A lone aromatic residue, a loop phenylalanine flanked by a lysine and a glutamate, marked the site on this target, a bacterial RidA family protein.

Target sequence: MSQKETSTGNHQKKLINPAGTEVIYDSMQFSQAVQVGGMIWISGQVGMNEKFEMAEGIEAQTRQAFINLKRVLDEAGGSLEDIVELVTYHLSMSDMRKFAKVKSEFFPDNYPAWTAIGINELVLPGLLVEIRATAVITKLM

Starting 80-residue minibinder: SRLERELKAYARRKLRAGSTPDLPRRDELPGVWVTLEEDEGRPVLRLVGFMFDPSEDDRPRLVILHVDIATGETRRVGVY

Predicted structure:
Amino acid sequence: MSQKETSTGNHQKKLINPAGTEVIYDSMQFSQAVQVGGMIWISGQVGMNEKFEMAEGIEAQTRQAFINLKRVLDEAGGSLEDIVELVTYHLSMSDMRKFAKVKSEFFPDNYPAWTAIGINELVLPGLLVEIRATAVITKLM
Amino acid sequence: SRLERELKAYARRKLRAGSTPDLPRRDELPGVWVTLEEDEGRPVLRLVGFMFDPSEDDRPRLVILHVDIATGETRRVGVY
């Protein structure tokens, strides 16, 4: 059955919640990402793995946050190359050199837009960085 | 903490209910996730609780416990 297309291009929200993130969805009432058409709004990712183990130090937390971001995009059928904008939140701007070094491992070219902001605290003690992203996936079909 | 006590009480109820506890459904205890895992070769319930904690200034708290299925003994894996 072909998808009925209206002149409005009306698309419903598709909630993206990779396995293991259900407790976050239930307890704090938000999705890891929301997709409408080709656009994906991705909630801030932090330096905790899928078992909620917090990585130690800014380099490891940054790497883990990008791994989480990739995992969310993989679930949505996209990839890191689809990211058009990053907004990053840092407890200390003195971490920026180490953050940027790790970031370059995940974005070797075709760099997305980026805003980096210093903040006073993140949701859990010990978190050093949070990465929010927006992606655009264009399908030929 | 209050969250830790609630998780321990929940784990004991699940262990008393059966020899192999079922994983919780989303409506059974919101903000708690339970899996069956191993901790150094011993079967455990792994409980993850993510909730606002009034005893901690209403801050969100994340607590991860391993509860030994055979003994009921609890180990704190992560408290944030």

All structures and effects on binding described here came from computation, not experiment. Residues belong to the binder unless marked as the target's, and each mutant was built on and compared with the baseline, the best design so far.

## R46E

Computed binding went down with R46E. On strand 2, R46 had hydrogen-bonded to the backbone of target K51, while glutamate found no lasting partner. It cannot donate a hydrogen bond to a backbone carbonyl, and nearby target E53 may have repelled it.

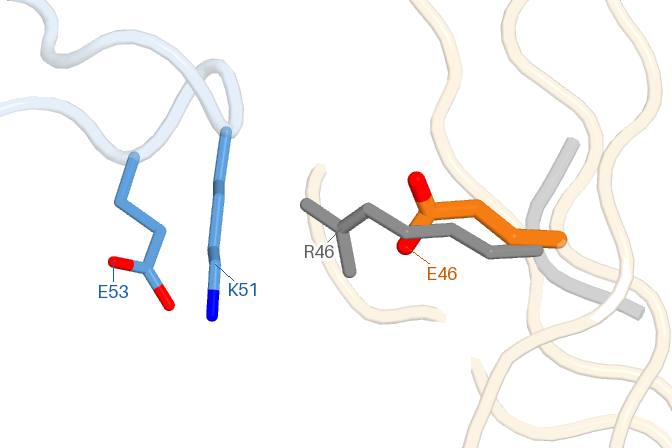
R46E is shown near target K51 and E53, with the old side chain gray, the new one orange and target residues blue. Here and below, any dashes link polar atoms that lie close in one sampled model; the text counts only contacts that most of the models share.

## R46K, M51I, R61Y, I64L

Together, R46K, M51I, R61Y and I64L sent computed binding down. Lysine kept the charge at 46 but lost the bond to target K51, and on strand 3, L64 only grazed target F52, where isoleucine had packed. Positions 51 and 61 lost faint contacts. The binder also shifted and broke its salt bridges to target D26 and E121, so no single mutation could be blamed.

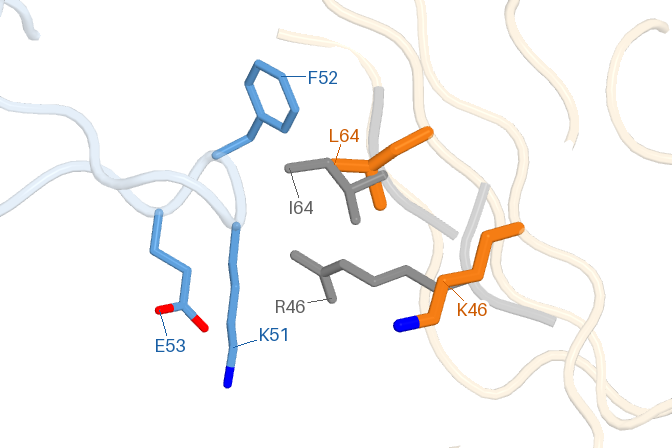
I64L and R46K are shown with target K51, F52 and E53.

## V32M, I64K

Computed binding fell with V32M and I64K. The mutant could not be placed reliably, leaving no new contacts to read. Loop residue V32 had only brushed target V23, whereas I64 had packed against target F52, so a charge beside that ring was a plausible cause.

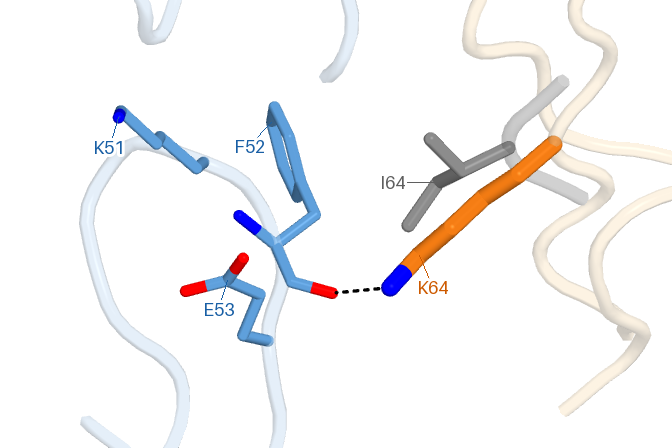
I64K is shown with target K51, F52 and E53.

## R61I

R61I left computed binding about level and was not kept. Either side chain at this strand 3 position only skimmed target L124. Elsewhere, W33 lost its packing on target V23 and Y80 its hydrogen bond to target M54, at no evident net cost.

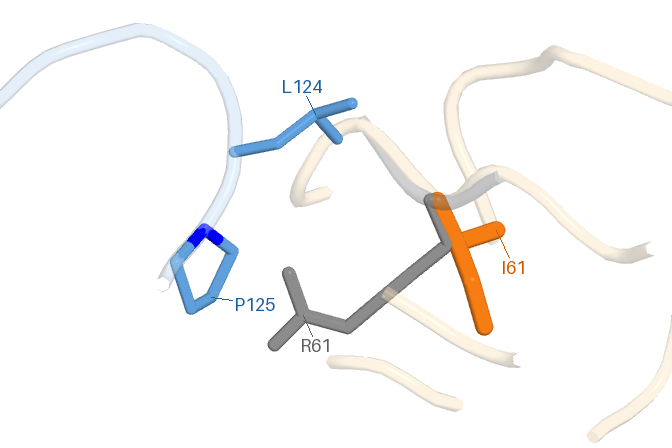
R61I appears beside target L124 and P125.

## R25Y, W33K, P60L, I69V

With R25Y, W33K, P60L and I69V, computed binding went up, and all four entered the baseline. On strand 1, W33 had rested on target E22 and V23. Lysine lay against target G20, V23 and F52 and hydrogen-bonded to the backbone of target E50, a role suited to a long carbon chain ending in a donor.

On strand 3, P60 had packed against target V123, while leucine reached the hydrophobic target residues M28 and L124. F50 moved from target M28 onto target V23 and S27, losing its backbone hydrogen bond, and R26 lost its salt bridge to target D26. Loop positions 25 and 69 stayed out of the interface, making W33K and P60L the likelier contributors, though neither was isolated.

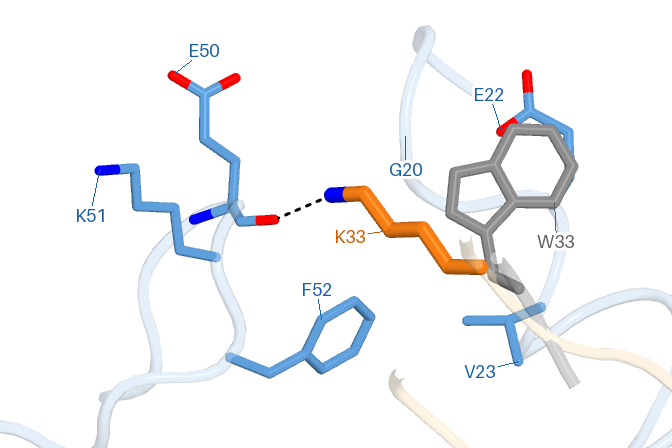
W33K is shown among target G20, E22, V23, E50, K51 and F52.

## E37D, R46H

The pair E37D and R46H drove computed binding far down. On strand 1, E37 had formed a salt bridge with target K51, which the shorter aspartate hardly reached. Histidine gave up arginine's packing and hydrogen bond at target K51 and its salt bridge to target E53. K33 also lost its bond to target E50, suggesting that the polar grip on this loop had loosened as a whole.

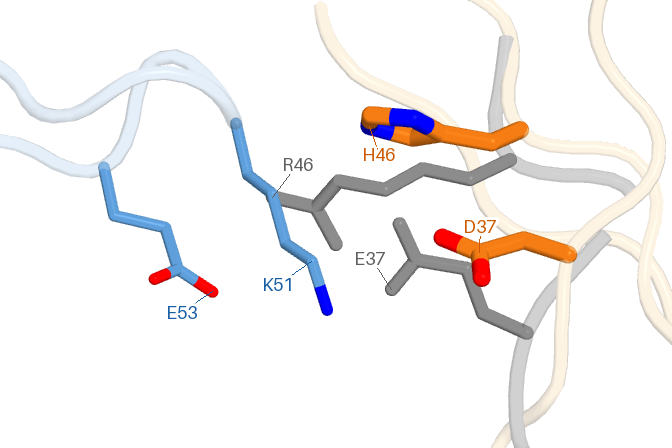
R46H and E37D are shown with target K51 and E53.

## L29F, P30A, V32A, F50L

Computed binding dropped sharply with L29F, P30A, V32A and F50L. In the loop facing the target helix, F29 lost leucine's packing on target S27, A30 lost proline's light contacts, and position 32 stayed marginal. On strand 2, L50 still met target I24 and S27 but no longer target V23. Thinner coverage of the helix probably mattered, even though binder F52 gained contact with target M28.

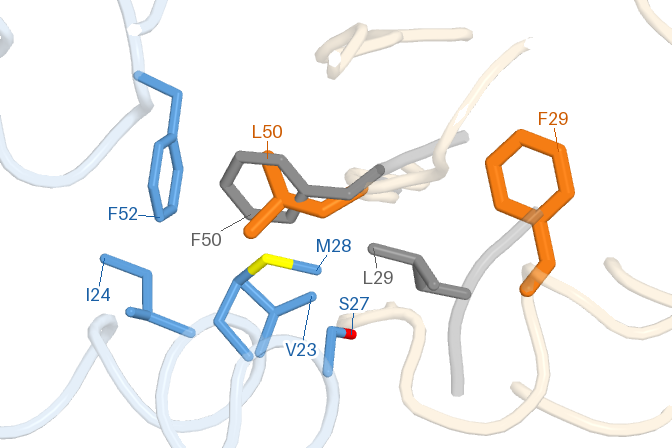
F50L and L29F appear with target V23, I24, S27, M28 and F52.

## P30A, E37D, V48T, Y80F

Combining P30A, E37D, V48T and Y80F brought computed binding down. D37 kept the salt bridge here, T48 still packed against target F52, and position 30 remained peripheral. The clearest change was on strand 4, where Y80 had packed against target M48, M54 and L124 and hydrogen-bonded to the target M54 backbone. Phenylalanine made only glancing contacts, so the hydroxyl may have helped seat the ring.

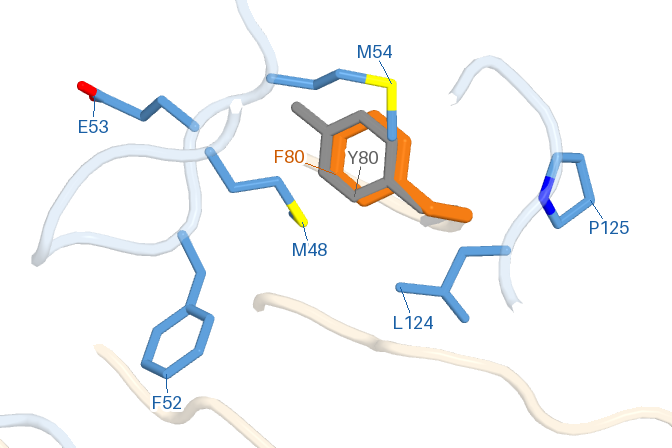
Y80F is shown near target M48, F52, M54 and L124.

## V48I, Y80Q

Computed binding also went down with V48I and Y80Q. Isoleucine preserved the strand 2 contact with target F52, but glutamine lost tyrosine's packing and hydrogen bond and merely brushed target P125. A flexible amide was probably a poor substitute for a ring against two methionines.

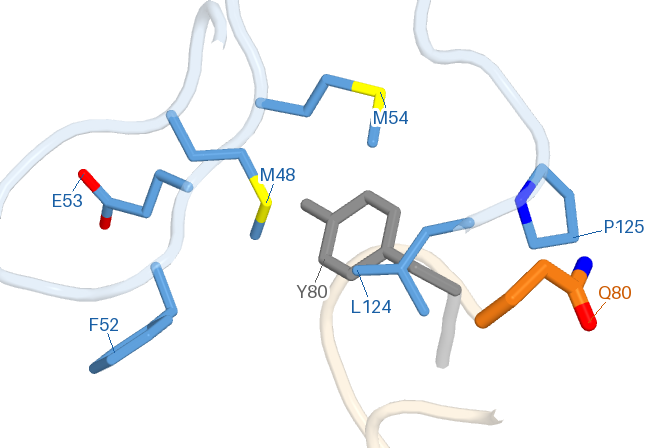
Y80Q is shown near target M48, M54, L124 and P125.

## G18A

G18A moved computed binding up and joined the baseline. Neither residue at this helix 1 position made a stable target contact, so the contacts did not explain the gain. Alanine favors helices more than glycine does and may have steadied the fold.

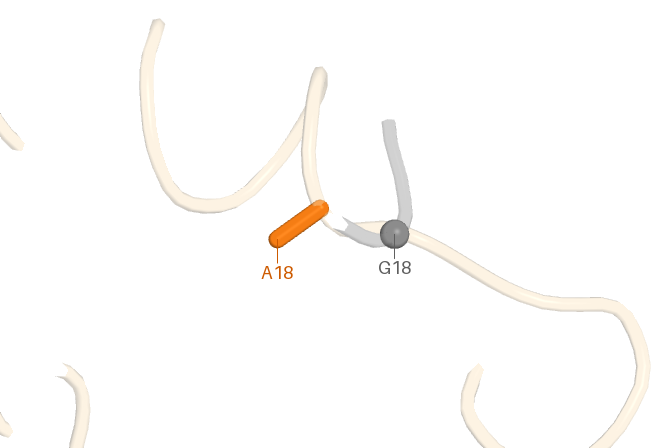
G18A is shown with no target residue close enough to draw.

## V32T, R46Y, R59D, L62I

For V32T, R46Y, R59D and L62I, computed binding went far down. On strand 3, R59 had formed a salt bridge with target E121, hydrogen-bonded to the target L122 backbone and packed against target P125. Aspartate did none of this, plausibly because it is short and shares glutamate's charge.

Y46 held on to target K51 but lost the salt bridge to target E53, while T32 and I62 kept the earlier contacts. K33 and Y80 lost their hydrogen bonds too, so the damage was spread widely.

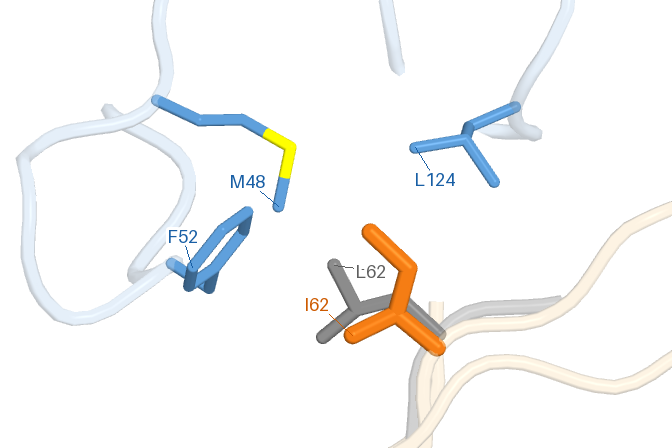
L62I appears with target M48, F52 and L124.

## K33N, F50K, L62G, Y80F

K33N, F50K, L62G and Y80F cut computed binding steeply, and no trustworthy arrangement of the complex emerged. All four original residues had packed against the target. Likely problems included a charge at 50 beside target V23 and I24, and the removal of leucine's side chain from the patch formed by target M48, F52 and L124.

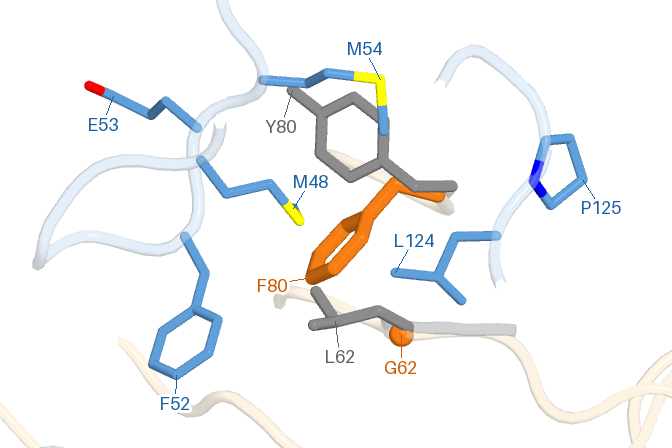
Y80F and L62G are laid onto the baseline's pose near target M48, F52, M54 and L124.

## L62F

On its own, L62F lowered computed binding. Phenylalanine met target M48, F52 and L124 just as leucine had, so the contacts offered no clear reason. The larger, flatter side chain may have fitted the patch less well.

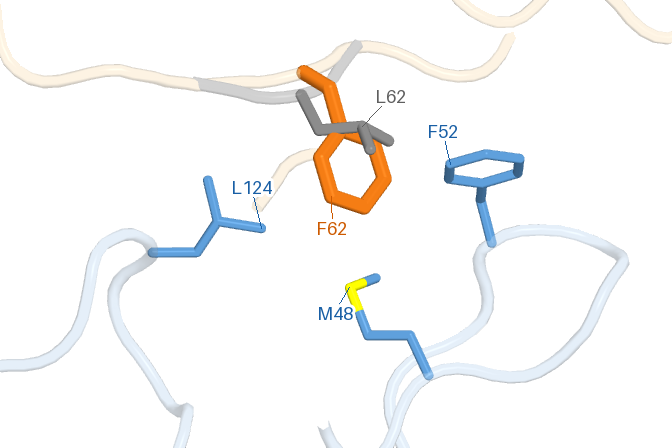
L62F is shown against target M48, F52 and L124.

## E37D

Computed binding was essentially unchanged by E37D, and the baseline kept glutamate. Both acids formed the salt bridge to target K51. This suggested that the large drop with E37D and R46H had come from the histidine or from the combination.

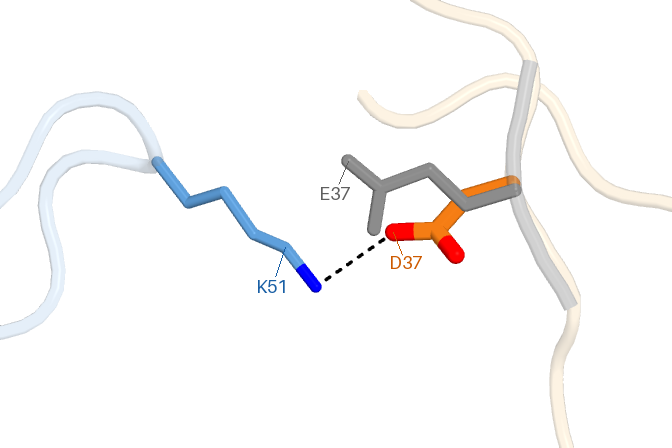
E37D is shown beside target K51.

## P24V, V77K

P24V and V77K took computed binding up, and both were carried forward. Neither loop position 24 nor strand 4 position 77 had a lasting target contact before or after. F50 regained target M28, while L60 lost contact with target V123 and Y80 lost its hydrogen bond to target M54. These mixed changes did not explain the gain, which was presumably indirect.

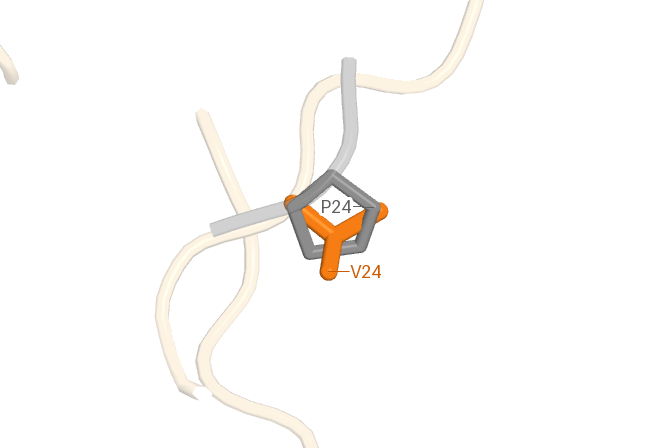
P24V is shown with no target residue within drawing range.

## L60N, I64V

Computed binding declined with L60N and I64V. Asparagine stayed on target M28 but lost target L124, as might be expected of a polar group on a greasy surface. Position 64 made only light contacts either way. R46 also stopped packing against target K51, and F50 against target I24.

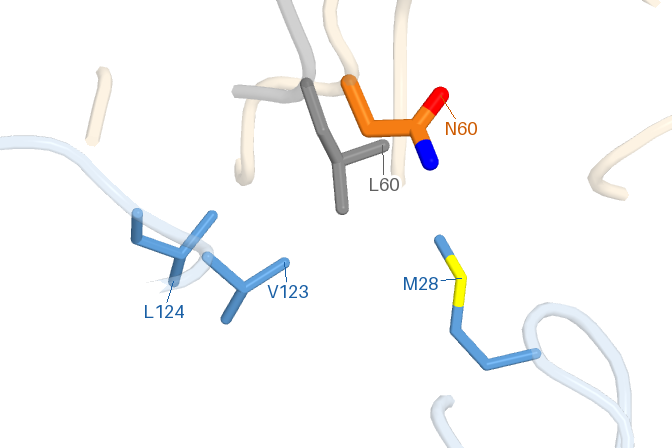
L60N appears with target M28, V123 and L124.

## K8H, P30A, G31Y, V32W

A large fall in computed binding followed K8H, P30A, G31Y and V32W. The backbone of loop residue G31 had hydrogen-bonded to target S27, whereas tyrosine packed against target D26 and S27 without that bond. Positions 8 and 30 lost faint contacts, and W32 still only grazed target V23. L29 came off target S27, and R46 lost its salt bridge. Replacing both proline and glycine may have reshaped the loop.

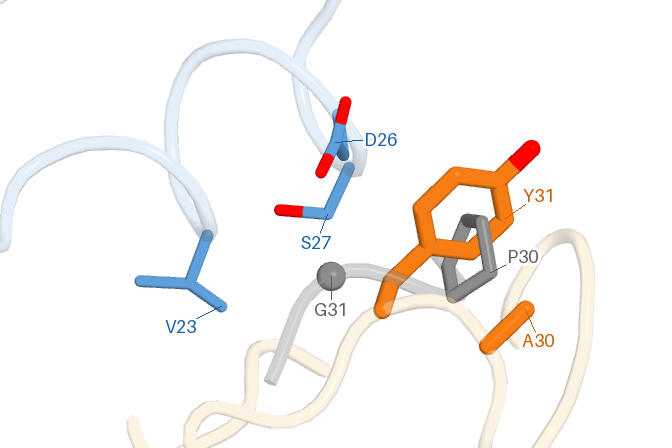
G31Y and P30A are shown with target V23, D26 and S27.

## E28Q, R46D, V48R, L60Y

Computed binding went far down with E28Q, R46D, V48R and L60Y. The mutant had no dependable placement, so only the old contacts offered clues. E28 had been peripheral, but R46D put an acid where arginine had paired with target E53, V48R put a long charged chain where valine had met target F52, and L60Y added bulk by target M28 and L124.

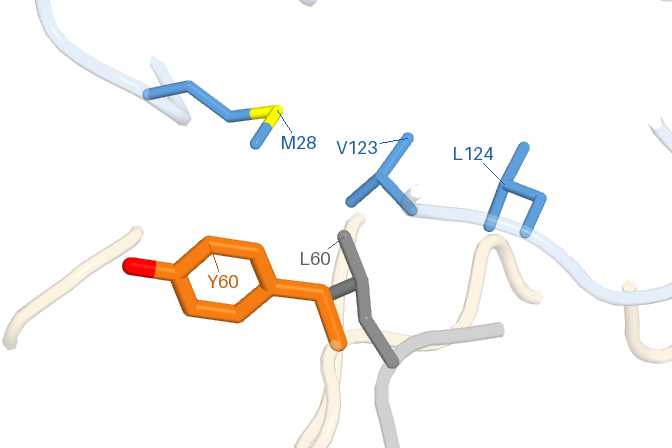
L60Y is shown with target M28, V123 and L124.

## R46H, I64Q

With R46H and I64Q, computed binding went down. Glutamine turned a light touch on target F52 into packing and a hydrogen bond to its backbone, and Y80 regained its bond to target M54. Histidine still packed against target K51 but lost arginine's hydrogen bond and salt bridge, and E37 lost its salt bridge too. Those losses apparently outweighed the gains.

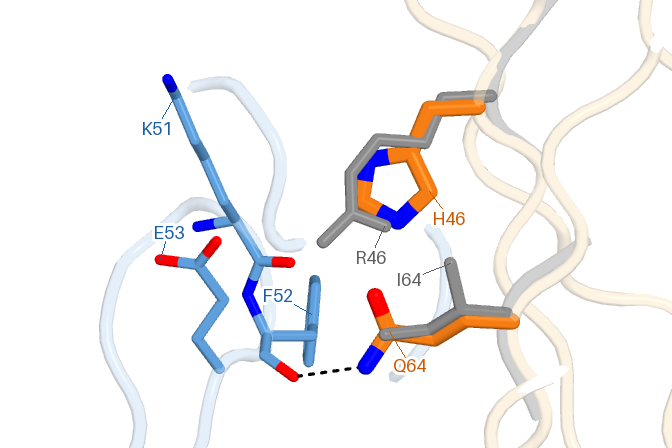
R46H and I64Q appear with target K51, F52 and E53.

## The final design and what this target wants

The best design carried G18A, P24V, R25Y, W33K, P60L, I69V and V77K. Its computed binding was far above that of the start, and its interface was predicted with confidence.

Final sequence: SRLERELKAYARRKLRAASTPDLVYRDELPGVKVTLEEDEGRPVLRLVGFMFDPSEDDRLRLVILHVDVATGETRRKGVY

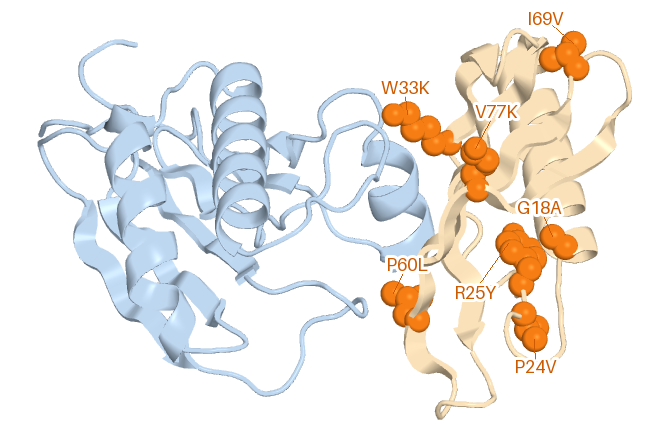
The final complex is shown with the target pale blue, the binder pale orange and side chains that differ from the start as orange spheres.

The predictions favored a hydrophobic center: a compact V48 on target F52, an aromatic F50 across the target helix, leucines at 60 and 62 around target M28, M48 and L124, and a tyrosine at 80 on target M48 and M54, although its hydrogen bond was dispensable.

Around that center, they favored long basic side chains that reached the target backbone: K33 to target E50, R46 to target K51 and R59 to target L122, with the arginines also pairing with target E53 and E121. Every mutant that replaced R46 fared worse, though only R46E was tested alone. Either acid served at 37, and alanine was preferred to glycine at 18, away from the interface.

The predictions argued against phenylalanine at 62 and an acid at 46. On the weaker evidence of combined mutations, they also disfavored an acid at 59, charged or polar residues in the hydrophobic center, and remodeling of the L29–G31 loop that held target S27.